# A minibinder against a Simiduia hemerythrin domain

The surface our binder covers is an exposed, glycine-containing loop and the helices beside it, on a hemerythrin domain-containing protein from Simiduia. The binder has 86 residues and meets this surface with its first and third helices.

Here is the target: MSRCLAVTEFFVRDHDRLDCLLEAAYYADDIDRSQALFAAFRFGLERHMDWEEQLLFPLFEQKTGWIDVGPTAGMVAEHKQIRQLLAVMAQYDFPVHAPEAKKLQSILACHNSREERIVYPSIDDDCTEVEIKTLLAQLYDNLAVADDLYLVM

And here is the starting binder: MSPEERREKEIRFARRMIEWFEGMIEPFETAVYEAGYERGMRVLERYIELIEKLKETYDPEVLAELREVAREVERIYDRLEAEANA

Backbone model:
């Protein structure tokens, strides 16, 4: 029996892109480049979390009935931690080498894995083809705004 | 959707939710143990029991019961973490 994985594939691809940005920022040996790459990473990650909170998680909650307990409630709490860490890290010359960077990387590894294994597949499994196409169209319209199609703009 | 397709989706969802619930066991156990919160240990025992029953049955009624216990787990966890950081 064939399963649609379109939502999972979209968000996993974005996780992979953000991982590459963070890695590039980590290896930058110039302050200006390090800060520029981190800024691009932070913008992309916060947009990614905004997509989830505004579009994806409400759909999960609607289809499953799991609103105030479970995966999306947990992910929103972790998003708050992530935003706080990003804001502190941005104040360093080399943000990805800030003391907070180890905590961020630890949270993201577990966070992203659980989204990819639990939340994204649930959307692909439980939503109609029309709902999935509507969600993807909204996401792709967002990406068509220029600077998200290129890593540094 | 056929009954078989519906049941297959129920099982897949339950498996994903089991992974979520199991991930909460260690953090919750640690918080309850460090606080010396005996009632929390009883909630944890019920939580683990329901996870095991869900693994054996994939019963939506067990999942619904686990949801209510998980609500209690999350409420206790949030309170203990807030108290630990106060």
């Amino acid at each position: 029996m064939s399963r649609c994985l379109a939502v999972t594939e979209f968000f996993v691809r974005d996780h992979d892109r953000l991982d590459c940005l963070l890695e590039a920022a980590y290896y930058a040996d110039d302050i200006d480049r390090s800060q520029a790459l981190f800024a691009a990473f932070r913008f992309g990650l916060e947009r990614h979390m905004d997509w989830e909170e505004q579009l994806l998680f409400p759909l999960f909650e609607q289809k499953t009935g799991w609103i105030d307990v479970g995966p999306t409630a947990g992910m929103v709490a972790e998003h708050k931690q992530i935003r706080q860490l990003l804001a502190v890290m941005a104040q360093y010359d080399f943000p990805v080498h800030a003391p907070e960077a180890k905590k961020l990387q630890s949270i993201l590894a577990c966070h992203n894995s659980r989204e990819e294994r639990i939340v994204y597949p649930s959307i692909d499994d439980d939503c109609t083809e029309v709902e999935i196409k509507t969600l993807l169209a909204q996401l792709y319209d967002n990406l068509a705004v220029a600077d998200d199609l290129y890593l540094v703009m | 959707m056929s009954p078989e397709e519906r049941r297959e989706k129920e099982i897949r969802f339950a498996r994903r939710m089991i992974e979520w619930f199991e991930g909460m066991i260690e953090p919750f156990e640690t918080a309850v143990y460090e606080a010396g919160y005996e009632r929390g240990m009883r909630v944890l025992e019920r939580y683990i029991e329901l996870i095991e029953k869900l693994k054996e049955t994939y019963d939506p009624e067990v999942l619904a019961e686990l949801r209510e216990v998980a609500r209690e787990v999350e409420r206790i966890y949030d309170r203990l973490e807030a108290e630990a950081n106060a």

Every structure and outcome we discuss comes from computation, and none has been measured in an assay. Each design makes substitutions in the best binder so far, which we call the incumbent, and is compared with it.

## The first helix and the Trp66 loop

We begin with arginine 12 to proline and phenylalanine 21 to methionine in the first helix: likely a poorer binder than the incumbent. Proline gives up a salt bridge to the target's Asp125, and methionine only grazes the target's Trp66, where the phenyl ring rested. Proline also lacks the backbone hydrogen a helix needs, so either substitution could be responsible.

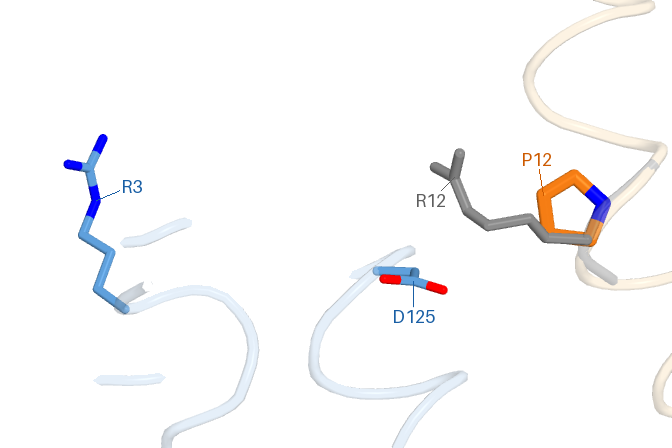
Arginine 12 to proline near target Arg3 and Asp125, with old side chains gray, new ones orange and target residues blue in these close-ups. The close-ups each come from a single predicted structure, whose polar contacts are dashed; the description keeps to bonds found in a majority of the models.

In the third helix, leucine 63 to valine with arginine 67 to lysine is predicted to reduce binding. Both new residues still touch the target's Trp66, and lysine keeps the hydrogen bond to its Gly65 backbone. The binder's Phe13 loses the target's Phe60, but otherwise the contacts explain little.

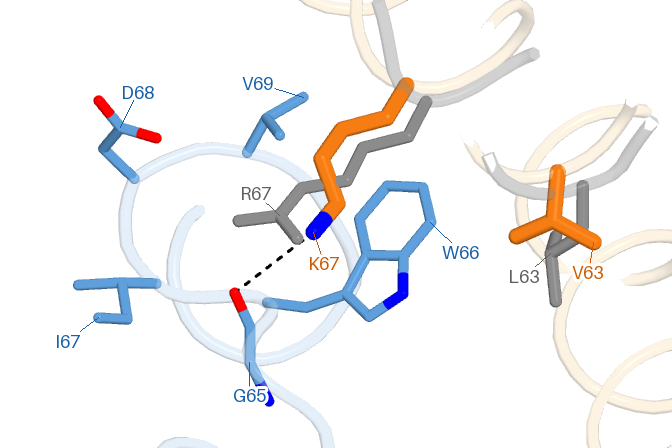
Leucine 63 to valine and arginine 67 to lysine, with target residues Gly65 through Val69.

If the binder takes on glutamate 5 to glutamine and glutamate 8 to methionine, its engagement with the target will likely be preserved. Both sit early in the first helix. Glu5 only brushes the target's Met1, and neither Glu8 nor the replacements make steady contact, so there is presumably little to lose. The incumbent stays.

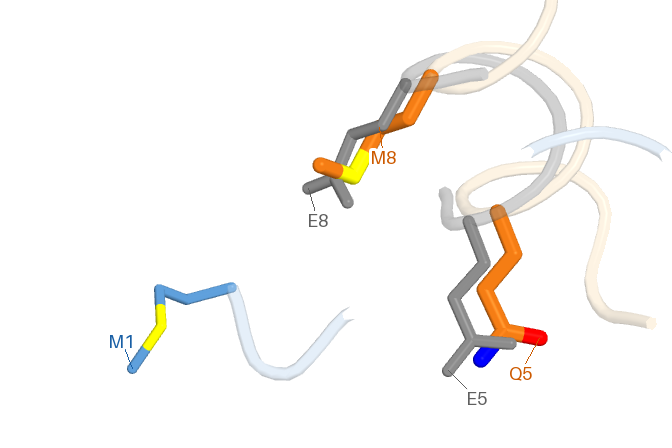
Glutamate 5 to glutamine and glutamate 8 to methionine, with target Met1.

## Around Ile118 and Asp125

Glutamate 8 to leucine with arginine 16 to lysine, both in the first helix, appears detrimental to predicted binding. Position 8 again makes no steady contact. Lys16 keeps arginine's packing and its salt bridge to the target's Asp125, but drops the hydrogen bond to Ser122. The binder's Lys9 also releases the Asp125 backbone, so a thinner polar network may be the cost.

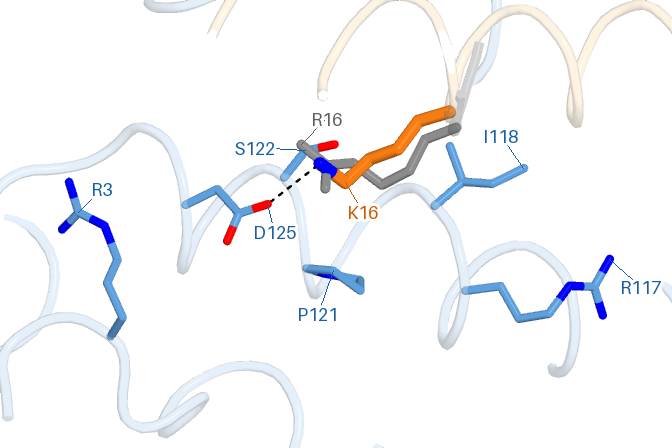
Arginine 16 to lysine, with target Arg3, Arg117, Ile118, Pro121, Ser122 and Asp125.

Next, lysine 9 to serine and tryptophan 20 to alanine in the first helix: likely a far poorer binder. No reliable bound arrangement emerges. In the incumbent, Lys9 bonds to the target's Asp125 backbone, while Trp20 lies across its Gly70, Pro71, Gly74, Met75, Arg114 and Ile118. Glycines leave room for a broad ring, and alanine probably leaves that space empty.

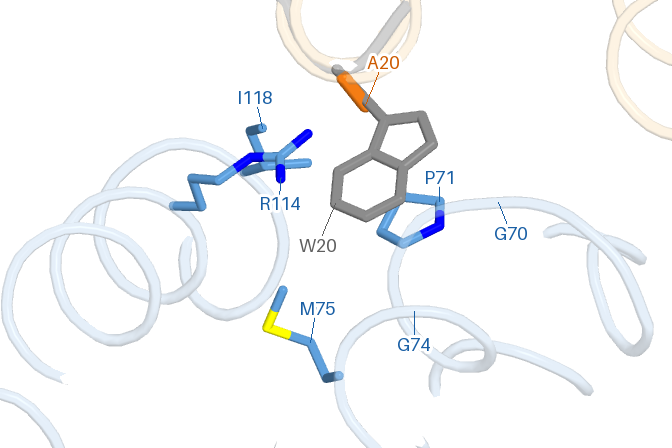
Tryptophan 20 to alanine, laid onto the earlier design's pose, with target Gly70, Pro71, Gly74, Met75, Arg114 and Ile118.

In this binder, arginine 12 to tyrosine with glutamate 74 to alanine sharply reduces predicted binding. Neither new residue holds on to the target. Position 12 loses its salt bridge to the target's Asp125, and position 74, in the third helix, loses packing on its Val69 and a hydrogen bond to its Gly70 backbone. A new salt bridge from binder Arg67 to target Asp68 apparently cannot compensate.

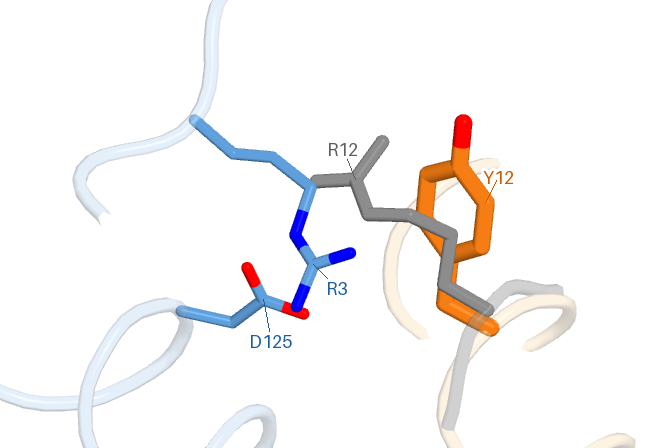
Arginine 12 to tyrosine, with target Arg3 and Asp125.

## Gly74, Glu78 and Arg114

With arginine 16 to threonine and aspartate 78 to tyrosine, the binder's engagement will likely be enhanced. Threonine merely skims the target's Ile118 and Ser122, giving up the Asp125 salt bridge but also removing a positive charge near the target's Arg3. In the third helix, Asp78 had no steady partner. Tyrosine packs against the target's Gly74, Ala77 and Glu78, and hydrogen bonds to Glu78 and the Gly74 backbone.

The binder's Met24 now reaches the target's Arg114, and its Glu81 pairs with the target's Lys103. This new patch plausibly outweighs the losses, though we cannot separate the substitutions. Both carry forward in the new incumbent.

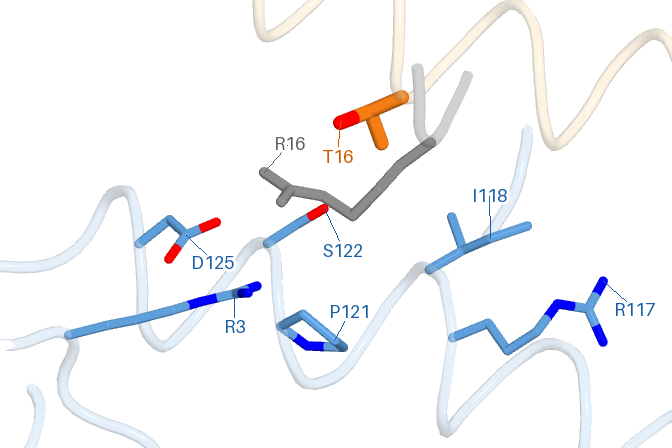
Arginine 16 to threonine, with target Arg3, Arg117, Ile118, Pro121, Ser122 and Asp125.

Threonine 16 back to arginine, with methionine 24 to alanine in the same helix, appears unfavorable for predicted binding. Arginine recovers its bonds to the target's Ser122 and Asp125. But Ala24 falls short of the target's Arg114, and the binder's Tyr78 loses its backbone hydrogen bond. Holding the Asp125 edge may come at the expense of the newer patch.

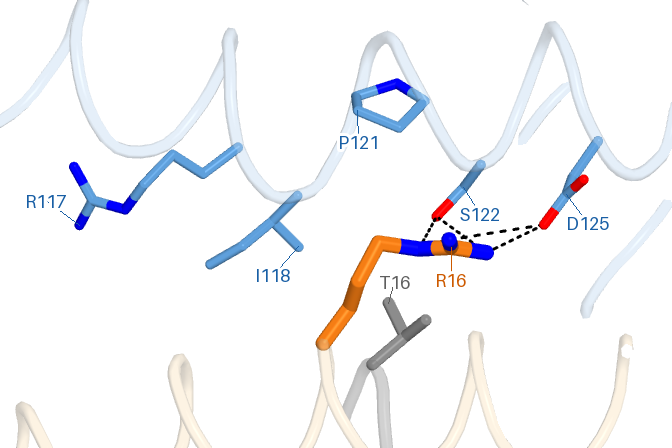
Threonine 16 to arginine, with target Arg117, Ile118, Pro121, Ser122 and Asp125.

Now methionine 24 to leucine and alanine 70 to serine: likely a better binder than the incumbent. Leucine packs on the target's Arg114 as methionine did, and serine, in the third helix, stays at the fringe of its Val69. The binder's Glu19 gains packing on the target's Arg117. The less flexible leucine may sit more steadily, but the contacts barely account for the gain. This design becomes the incumbent.

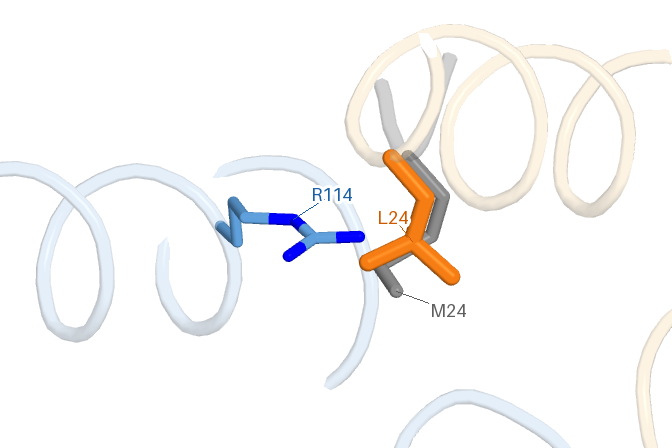
Methionine 24 to leucine, with target Arg114.

## The loop backbone and the groove beside it

In this binder, arginine 67 to lysine with glutamate 74 to valine is expected to reduce binding greatly. Lysine still touches the target's Trp66, but loses Val69 and the bond to the Gly65 backbone. Valine's side chain cannot hydrogen bond and makes no steady contact. The binder's Trp20 also loses the target's Gly74 and Met75, suggesting that a looser hold on the loop unsettles its neighbors.

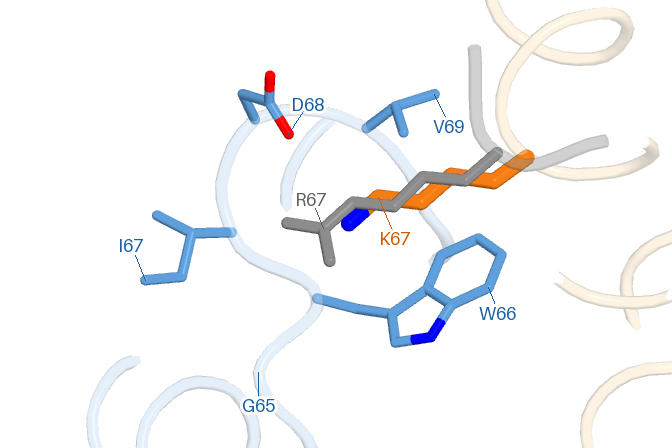
Arginine 67 to lysine, with target residues Gly65 through Val69.

If the binder takes on tryptophan 20 to methionine and tyrosine 78 to asparagine, its engagement will likely be severely impaired. The complex has no dependable predicted arrangement. Both original rings lie against the target's Gly74, and neither a flexible thioether nor a short amide offers a comparable flat face.

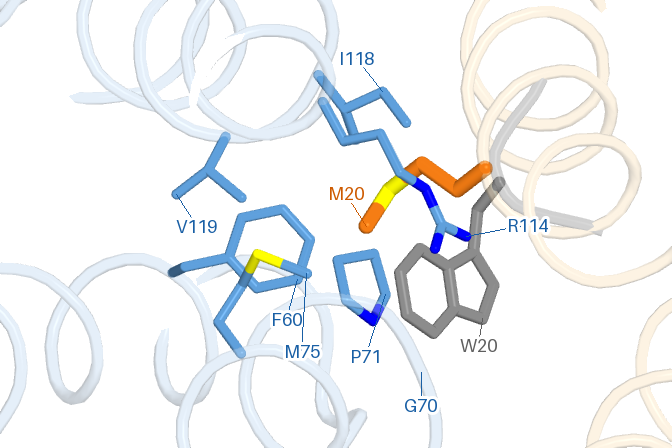
Tryptophan 20 to methionine, laid onto the earlier design's pose, with target Phe60, Gly70, Pro71, Met75, Arg114, Ile118 and Val119.

Phenylalanine 13 to tyrosine with glutamate 74 to glutamine appears detrimental to predicted binding. In the first helix, Phe13 rests on the target's Thr64 and Trp66. Tyrosine leaves Trp66, touches Asp126 and bonds to the target's Lys63 backbone. Gln74 keeps the bond to the target's Gly70 but loses Val69. The new contacts may be a poor trade for that nonpolar packing.

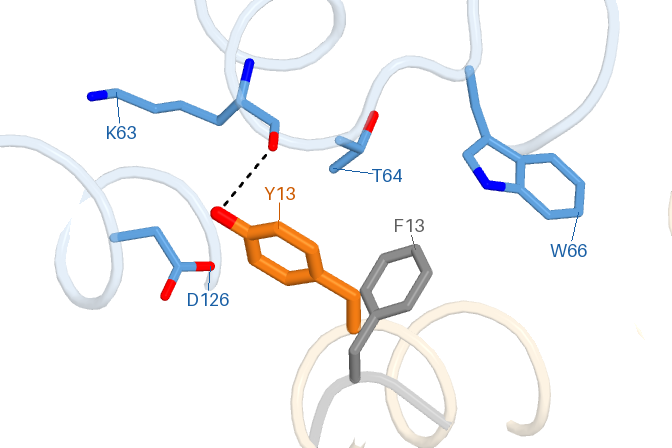
Phenylalanine 13 to tyrosine, with target Lys63, Thr64, Trp66 and Asp126.

Take arginine 67 to glutamate and tyrosine 78 to phenylalanine in the third helix: likely a much poorer binder. No trustworthy placement is found. Glutamate cannot replace arginine as a donor to the target's Gly65 backbone, and it brings negative charge near the target's Asp68. Phenylalanine retains the ring but lacks the hydrogen-bonding hydroxyl. Either change might matter.

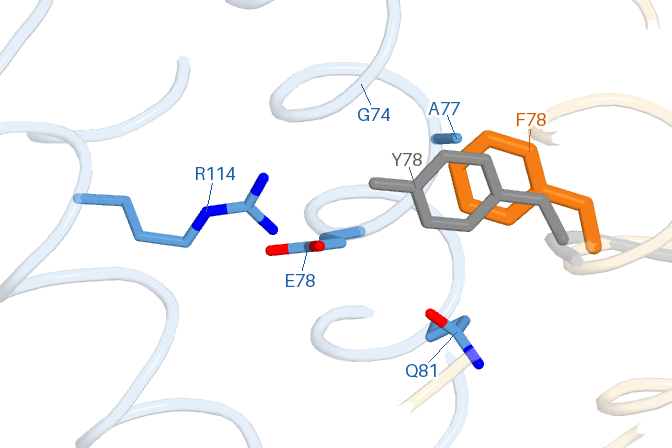
Tyrosine 78 to phenylalanine, laid onto the earlier design's pose, with target Gly74, Ala77, Glu78, Gln81 and Arg114.

In this binder, leucine 63 to isoleucine with glutamate 74 to glutamine greatly reduces predicted binding. Isoleucine still meets the target's Trp66, and glutamine again keeps the Gly70 bond while losing Val69. Farther away, the binder's Phe13, Glu19 and Leu24 lose packing on the target's Trp66, Arg117 and Arg114, respectively. These modest changes seem to shift how the first helix sits.

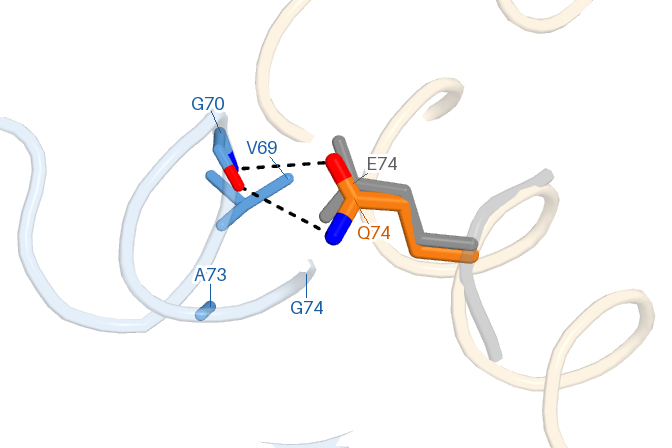
Glutamate 74 to glutamine, with target Val69, Gly70, Ala73 and Gly74.

Given phenylalanine 13 to glutamine and arginine 67 to glutamate, the binder's engagement will likely be badly impaired. Glutamine bonds to the target's Lys63 backbone but abandons the packing on Thr64 and Trp66. Glutamate still touches Trp66, yet loses Val69 and the Gly65 bond. The binder is probably giving up both nonpolar cover and a polar anchor on the loop.

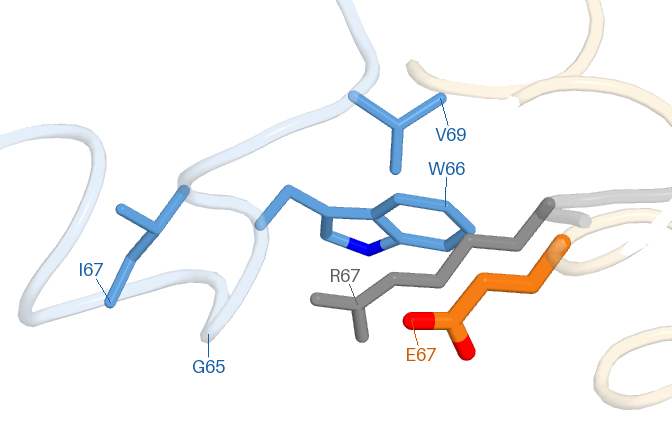
Arginine 67 to glutamate, with target Gly65, Trp66, Ile67 and Val69.

## Arg117 and the neighboring patches

Glutamate 19 to asparagine with glutamate 74 to aspartate appears highly detrimental to predicted binding. In the first helix, neutral Asn19 keeps the target's Ile118 but loses the Arg117 salt bridge. Asp74 retains its charge, yet hardly reaches the target's Val69 and drops the Gly70 bond, which suggests that length matters here. The binder's Tyr78 loses its hydrogen bonds too.

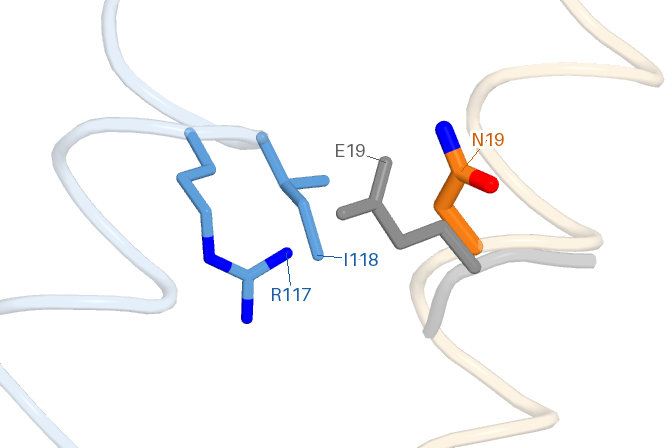
Glutamate 19 to asparagine, with target Arg117 and Ile118.

Consider tryptophan 20 to glutamine and tyrosine 78 to aspartate: likely a far poorer binder, with no credible bound arrangement. Glutamine puts a polar group where the indole covered the target's Pro71, Met75 and Ile118, and aspartate would face the like-charged target Glu78. Since the starting binder docks with Asp78, the tryptophan is the stronger suspect.

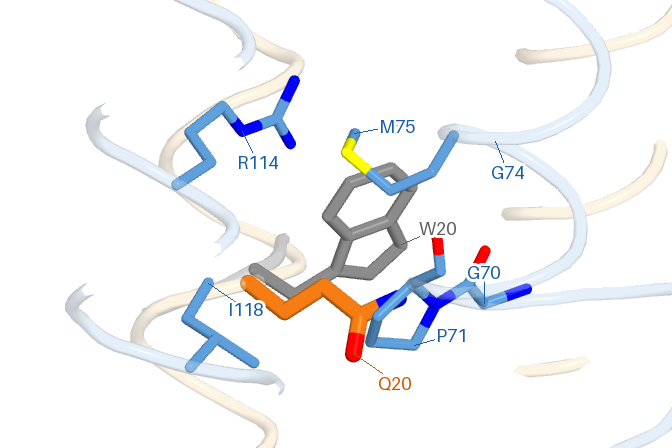
Tryptophan 20 to glutamine, laid onto the earlier design's pose, with target Gly70, Pro71, Gly74, Met75, Arg114 and Ile118.

In this binder, leucine 24 to isoleucine with leucine 63 to alanine is predicted to reduce binding steeply. Isoleucine, branched closer to the backbone, only grazes the target's Arg114, and little alanine scarcely reaches its Trp66. The binder's Phe13 also leaves Trp66, and its Arg67 loses the Gly65 bond. Leucine's shape seems to suit both sites, though their contributions remain entangled.

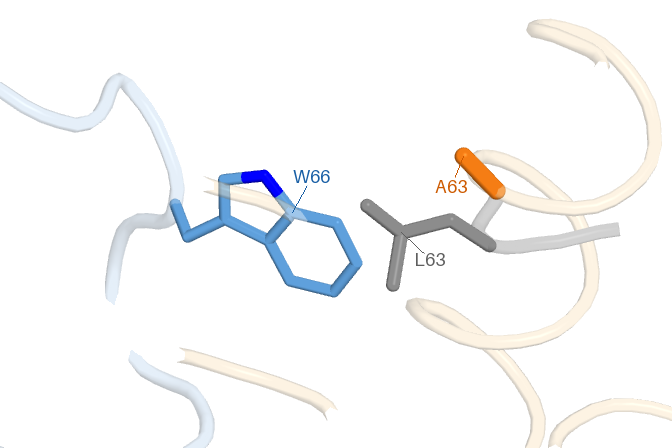
Leucine 63 to alanine, with target Trp66.

## What this target wants

The best design overall carries arginine 16 to threonine, methionine 24 to leucine, alanine 70 to serine and aspartate 78 to tyrosine. It is predicted to bind better than the start, with a confidently modelled interface.

Here is its sequence: MSPEERREKEIRFARTMIEWFEGLIEPFETAVYEAGYERGMRVLERYIELIEKLKETYDPEVLAELREVSREVERIYYRLEAEANA

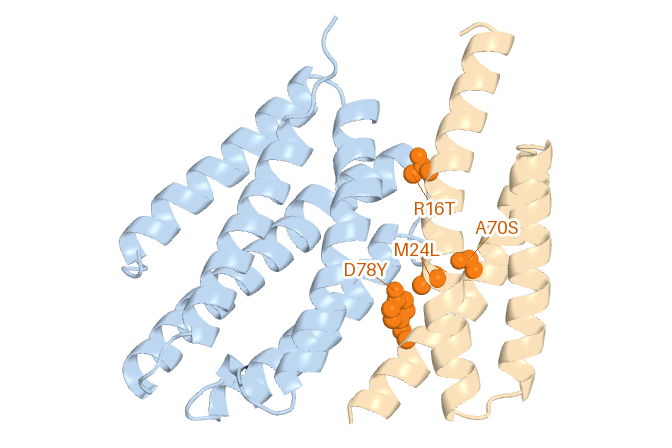
The final complex, with the target pale blue, the binder pale orange and side chains that differ from the start as orange spheres.

The predictions favor broad aromatic side chains over the target's glycine-bearing surface: Trp20 between Pro71 and Ile118, and Tyr78 against Gly74, within hydrogen-bonding reach of Glu78. They favor surrounding the target's Trp66 with the binder's nonpolar Phe13, Met17, Phe21 and Leu63, and laying Leu24 against the target's Arg114.

Long polar side chains hold the backbone in and beside the loop, with binder Arg67 bonding to target Gly65 and binder Glu74 to target Gly70. The binder's Glu19 and Glu81 supply negative charge for the target's Arg117 and Lys103. Binder positions 5 and 8 look tolerant, and contact with the target's Asp125 seems dispensable when the Tyr78 patch is engaged.

Because the substitutions come in pairs, each preference is an inference. Still, the predictions argue against shrinking the binder's rings, adding polarity at position 13, reversing the charge at 67, shortening or neutralizing Glu74, or trading the leucines at 24 and 63 for smaller or beta-branched residues.